Biochemist: The target is a cysteine-rich CPCC domain-containing protein from Bacillota: MKYTCPCCGYRTLGEEPPRTYDICEICFWEDDGIQFSDPDCIGGANIPSLRQAQKNFIVFGACEERCIEFVRKPNEKDEKDPNWKRIDFQVLK

The starting nanobody, numbered sequentially like the target, is: QLQLVESGGGLVQAGGSMRLSCAASRNINKMVVGWHRQAPGKQRELVAKIELTVTDYADSVKGRFTISRDNTKNTVYLQMNSLKVEDTAVYYCAAWRFYFRYHYWGQGTQVTVSS

Predicted starting complex, target first:
Amino acid sequence: MKYTCPCCGYRTLGEEPPRTYDICEICFWEDDGIQFSDPDCIGGANIPSLRQAQKNFIVFGACEERCIEFVRKPNEKDEKDPNWKRIDFQVLK
Amino acid sequence: QLQLVESGGGLVQAGGSMRLSCAASRNINKMVVGWHRQAPGKQRELVAKIELTVTDYADSVKGRFTISRDNTKNTVYLQMNSLKVEDTAVYYCAAWRFYFRYHYWGQGTQVTVSS
């Protein structure tokens, strides 16, 4: 079973976040428990915060610019979590 | 916990080449991974480090040593060329994050360069 990457919304992680240290193959976000819990935390396992990494993915397809050569584009076989939303556009439950 | 295992050491003649491997128990691509060495009676010194594609080297090894990684194998390599007797040491692999003080260390592999 694959779990939702908090940065890009695709189900790419082998363990359920947070604090898995797994790296998403699509956007290269690394699951840092502090950055998961505080989406504005900068300088964890990822240089950008989770909020910024979500914006970065939209703009250039990776969680941060230095990771562009390591990522892959999503394709028709990738499963995106229908319940995932970017932090800036989340609807309160 | 992260485990690191070095391999590839041994005896080599001066001017020769050798490649060390550091196998990690999990993905370490976003950590800083470094090779350190300690010669008898000397302090352990950083020789080379890599984070993603960014590499850095001690002056004493620039142009002779190359650090690289294989993302699919969770393995970091140290290619050592033009070896000198002064390169004789135990070589250690380490991995760390810049916001943590703790380094994960391997057990080391002996490199002996004979004249």

Structural biologist: Every structure and binding outcome here is a prediction from a modelled interface, not a measurement.

Biochemist: Binder R97, in CDR3, forms a salt bridge with target E30. How would the binder fare with R97P?

Structural biologist: Likely far worse than the start. No reliable pose emerges. Proline cannot form that bridge and may distort the loop.

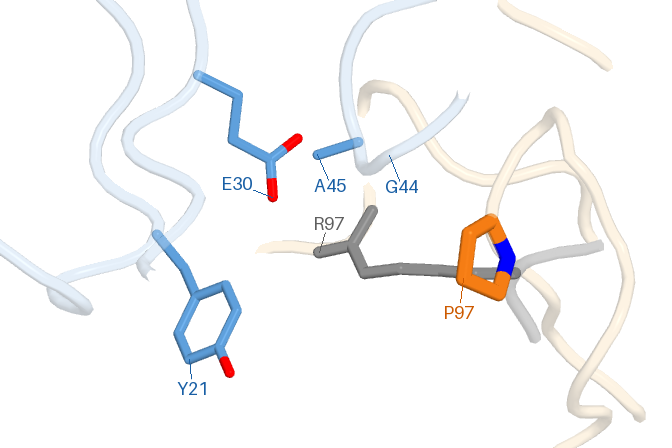
R97P near target E30, G44 and A45, with the old side chain gray, the new one orange and target residues blue. Each close-up shows one of several predicted models, with close polar atoms joined by dashes; the text goes by what most predictions agree on, which may be fewer bonds.

Biochemist: In CDR1, N27 rests against target I23. Is N27F likely to reinforce the interaction?

Structural biologist: No, it likely undermines it. Phenylalanine finds no stable contact, so its rigid ring may fit poorly here.

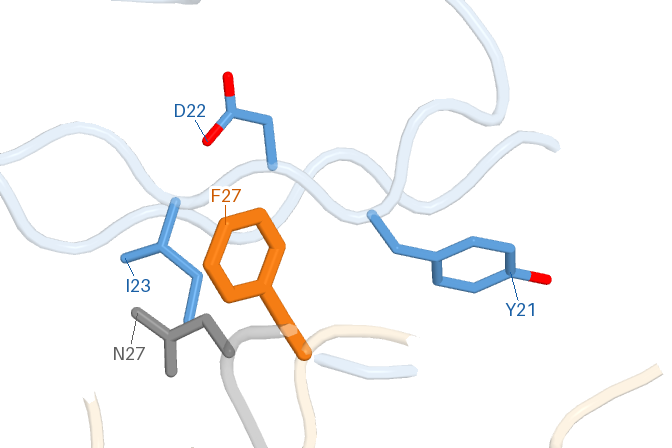
N27F near target Y21, D22 and I23.

Biochemist: R26 in CDR1 grazes target Y21, L52 in CDR2 lies against target R66 and F70, and R97 pairs with target E30. Is R26Y+L52I+R97T favourable or unfavourable?

Structural biologist: Strongly unfavourable in the prediction, with no dependable pose. Losing the E30 bridge may contribute, but the edits cannot be separated.

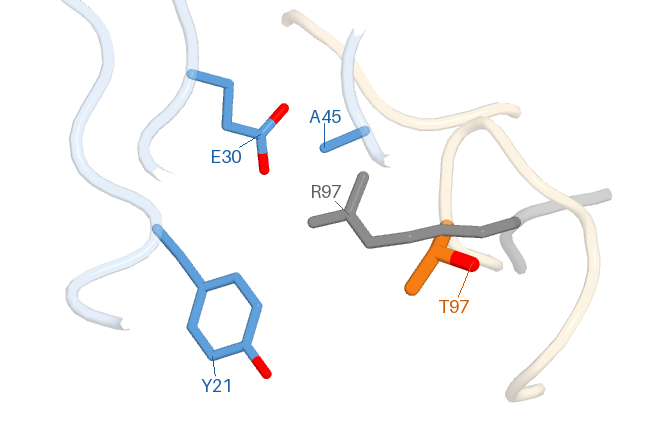
R97T near target Y21, E30 and A45, overlaid on the earlier pose.

Biochemist: Binder K30, in CDR1, touches target I23, F28 and E30, hydrogen-bonds to N46 and the F28 backbone, and pairs with E64. Binder E51 pairs with target R66, and R26 grazes target Y21. Does R26H+K30D+E51Y hold on as well?

Structural biologist: No, it is predicted to hold far less well, and its placement is uncertain. Aspartate near target E30 and E64 plausibly causes repulsion, though the other edits may also hurt.

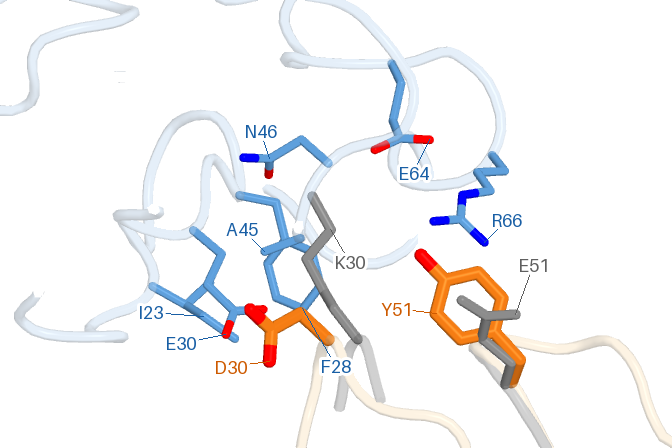
K30D+E51Y near target F28, E64 and R66, overlaid on the earlier pose.

Biochemist: N29 in CDR1 sits against target F28. Is N29I tolerated without loss of affinity?

Structural biologist: Yes, and predicted affinity improves. Isoleucine keeps the F28 contact, although binder Y99 loses target G44. A hydrophobic side chain probably suits the aromatic ring better than an amide. This becomes the parent sequence, on which edits build.

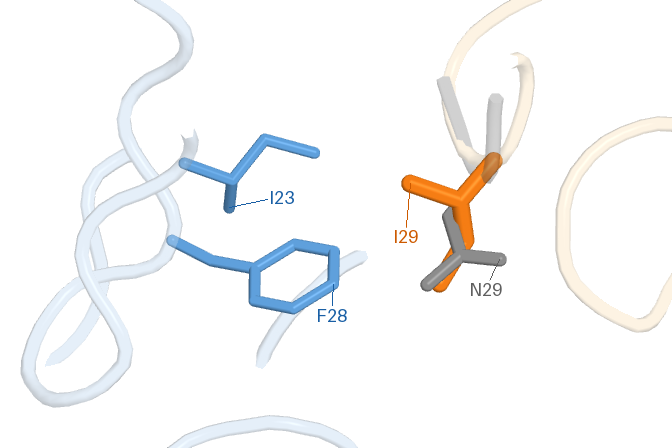
N29I near target I23 and F28.

Biochemist: Is K30Q+L52S+R97Y a stronger binder? K30 bonds to target F28, N46 and E64, L52 touches target R66 and F70, and R97 meets target E30 and A45.

Structural biologist: No, it is predicted to be far weaker, without a trustworthy pose. Losing lysine's charge or leucine's bulk could matter, but no single edit can be blamed.

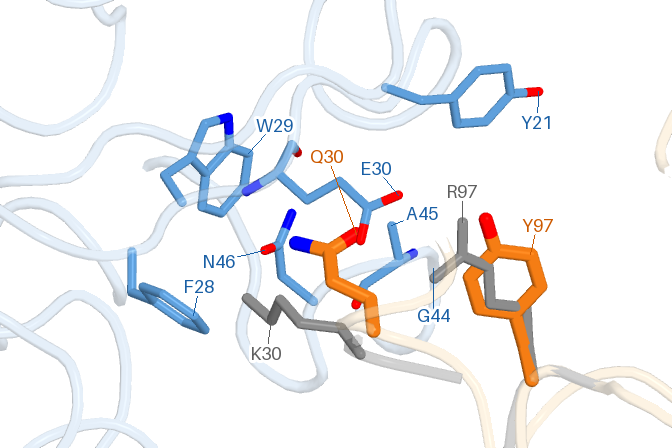
K30Q+R97Y near target F28, E30 and N46, overlaid on the earlier pose.

Biochemist: Y99 in CDR3 lies on target loop residues G43 and I47. How would Y99Q fare?

Structural biologist: Likely on par with the parent sequence, which stays. Glutamine keeps G43 and hydrogen-bonds to the target's G44 backbone, perhaps offsetting the loss of I47.

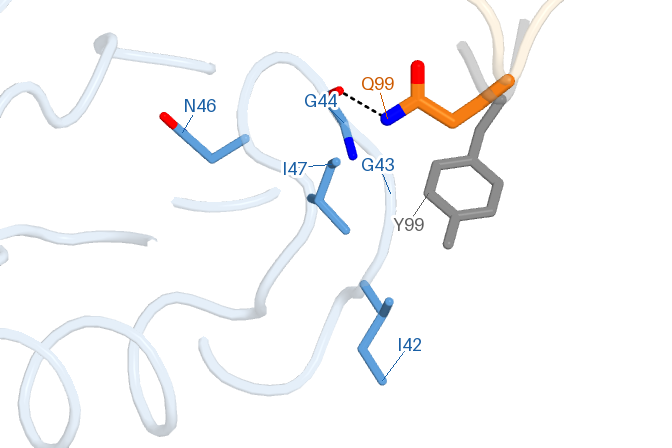
Y99Q near target G43, G44 and I47.

Biochemist: R97 bridges to target E30 and touches A45. Is R97Y alone likely to reinforce the interaction?

Structural biologist: Yes, it likely does, and it joins the parent sequence. Tyrosine hydrogen-bonds to target E30 and lies against E30, G44 and A45. It seems to preserve a polar link while laying a flat ring against the loop.

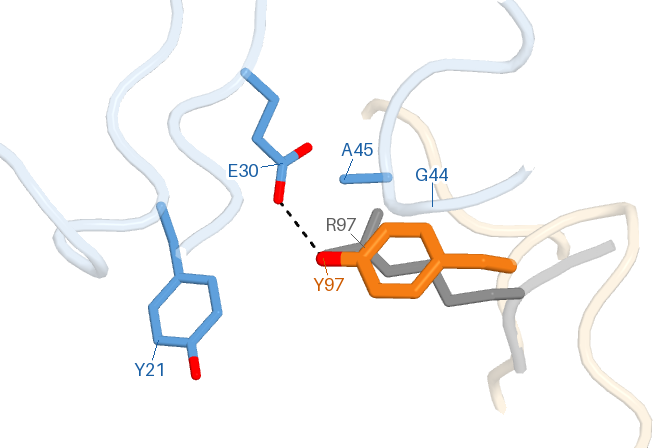
R97Y near target E30, G44 and A45.

Biochemist: Given those tyrosine contacts, is Y97H favourable or unfavourable?

Structural biologist: Unfavourable, as modelled. Histidine retains target G44 and A45 but loses E30, probably for lack of reach. New contacts from binder R101 to target D32 and I34 apparently do not compensate.

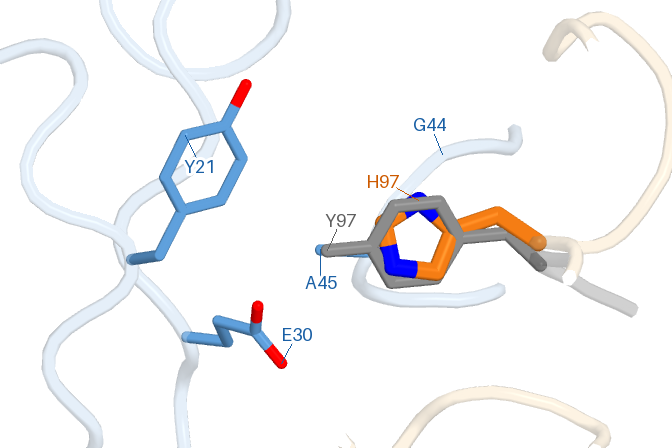
Y97H near target E30, G44 and A45.

Biochemist: R26 now rests on target Y21 and forms a salt bridge with E30. Does R26K hold on as well?

Structural biologist: No, its predicted hold is far weaker. Lysine only brushes Y21 and loses the bridge. Binder N27 also loses its bond to target Y21, and binder I29 trades target I23 for F70. Arginine's longer reach and flat guanidinium group seem to matter beyond charge.

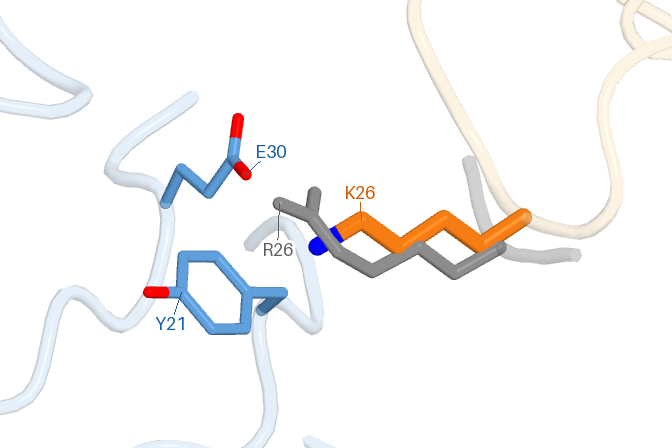
R26K near target Y21 and E30.

Biochemist: N27 hydrogen-bonds to the target's Y21 backbone, I29 touches target I23 and F28, and F98 in CDR3 touches target I47. Is N27D+I29R+F98G tolerated?

Structural biologist: Yes, with predicted affinity about unchanged, so the parent sequence stays. D27 meets target I23, and R29 keeps target F28 while pairing with E25. G98 makes no lasting contact, and binder Y97 loses target G44. The new salt bridge may balance the lost packing.

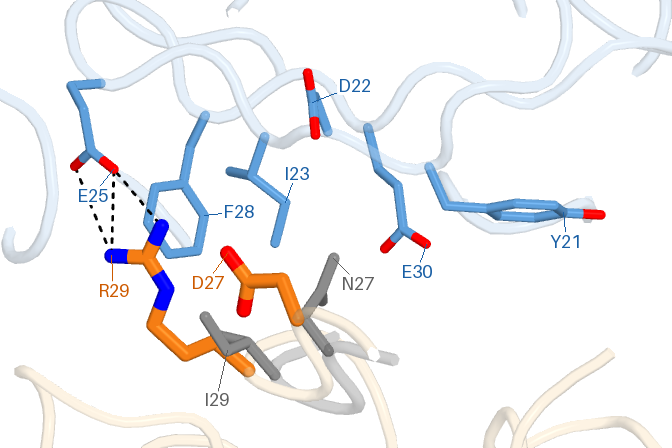
N27D+I29R near target I23, E25 and F28.

Biochemist: N27 has that same backbone bond, E51 pairs with target R66, and L52 touches target R66 and F70. Is N27R+E51M+L52M a stronger binder?

Structural biologist: Yes, it is predicted to be stronger and becomes the parent sequence. R27 lies against target I23, M51 only skims target R66, and M52 covers target R66, C67 and F70. Binder I29 shifts from target I23 to F70, and binder K30 gains a backbone hydrogen bond to target R66. Flexible methionine may fit this helical patch better, though the credit belongs to the set.

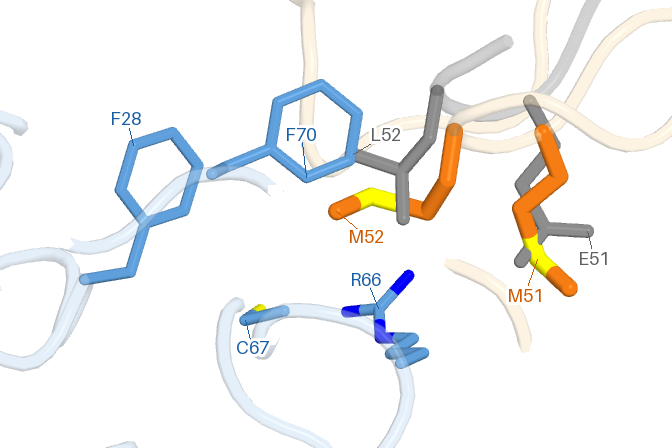
E51M+L52M near target R66, C67 and F70.

Biochemist: With R27 against target I23, how would the reversal R27N fare?

Structural biologist: Likely worse than the parent sequence, suggesting arginine contributes here. Asparagine also touches I23, so the contacts do not explain the difference.

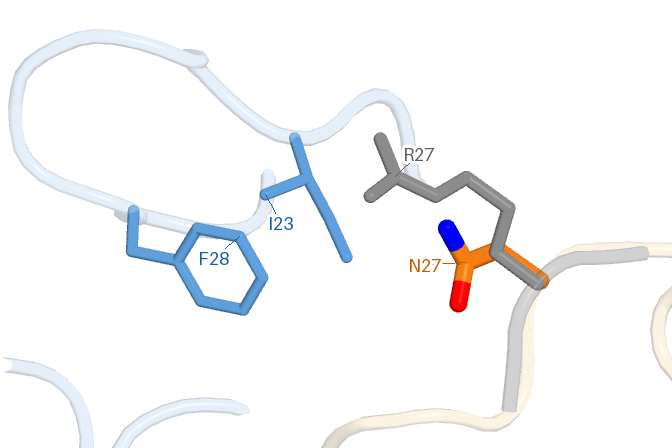
R27N near target I23 and F28.

Biochemist: Y99 still touches target G43 and I47. Is Y99W likely to reinforce binding?

Structural biologist: No, it likely undermines it. Tryptophan keeps only G43. Glutamine loses I47 too without penalty, so the trouble may be extra bulk with no compensating hydrogen bond.

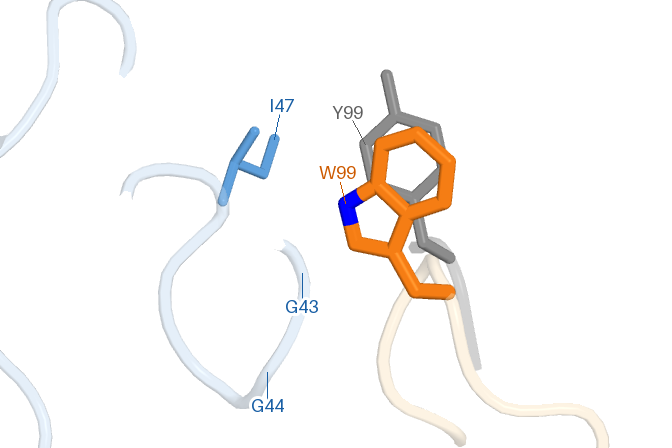
Y99W near target G43, G44 and I47.

Biochemist: K30 touches target I23 and bonds to F28, N46, E64 and R66, despite sitting near R66's positive charge. Is K30Y favourable or unfavourable?

Structural biologist: It is predicted to be very unfavourable, and no convincing pose remains. A bulky neutral ring probably cannot reproduce lysine's polar network.

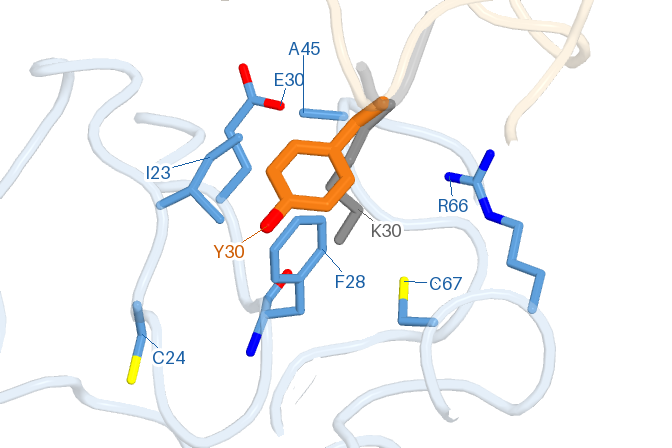
K30Y near target I23, F28 and R66, overlaid on the earlier pose.

Biochemist: R26 engages target Y21 and E30, Y97 meets target E30 and A45, and Y99 touches target G43 and I47. Does R26Y+Y97N+Y99H hold on as well?

Structural biologist: No, it is expected to hold far less well. Y26 has no stable contact and N97 merely grazes target G44 and A45, while H99 touches target G43 and bonds to its backbone. Losing the links to E30 is a plausible cause.

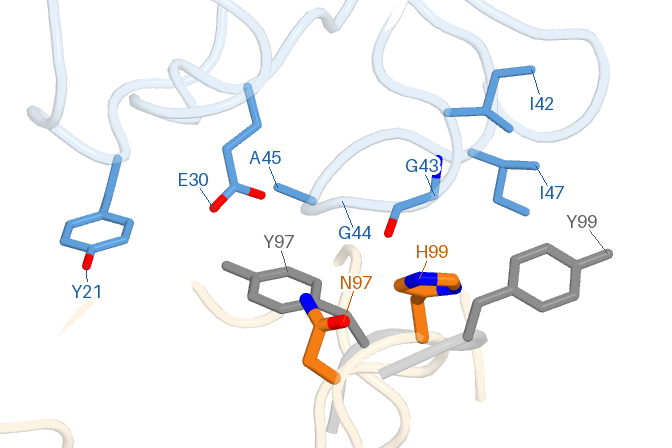
Y97N+Y99H near target E30, G43, G44 and A45.

Biochemist: R27 touches target I23, M52 covers target R66, C67 and F70, and T53 brushes target E69 and F70. Is R27N+M52L+T53S tolerated?

Structural biologist: No, predicted affinity falls. N27 hydrogen-bonds to the target's Y21 backbone and S53 to target E69, but L52 misses target C67. Binder I29 swaps target F70 for I23, R26 loses its bridge to target E30, and K30 its backbone bond to target R66. These losses probably outweigh the gains.

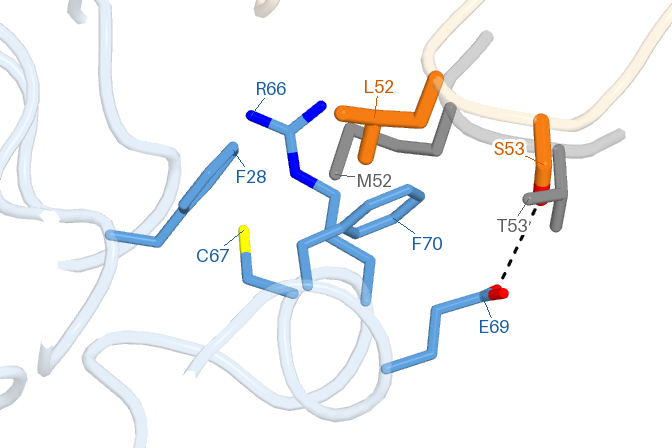
M52L+T53S near target R66, C67, E69 and F70.

Biochemist: Which design is best overall?

Structural biologist: The one carrying N27R+N29I+E51M+L52M+R97Y, with a confidently modelled interface and far better predicted binding than the start: QLQLVESGGGLVQAGGSMRLSCAASRRIIKMVVGWHRQAPGKQRELVAKIMMTVTDYADSVKGRFTISRDNTKNTVYLQMNSLKVEDTAVYYCAAWYFYFRYHYWGQGTQVTVSS

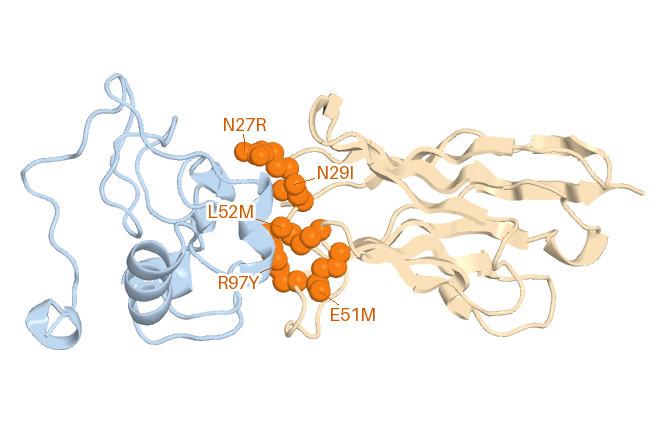
The final complex, with the target pale blue, the binder pale orange and side chains differing from the start as orange spheres.

Biochemist: What does this target want from a binder?

Structural biologist: The predictions favour lysine at binder position 30, bonding to target F28, N46 and E64, with arginine at 26 and tyrosine at 97 both reaching target E30. Around them, they favour hydrophobic I29 against target F28 and F70, R27 against target I23, and M52 on the target's helical patch, though methionine is supported only in combination. At 99, tyrosine or glutamine suits the target loop around G43.

They argue against replacing K30, substituting even lysine for R26, putting proline or histidine at 97, and adding phenylalanine at 27 or tryptophan at 99.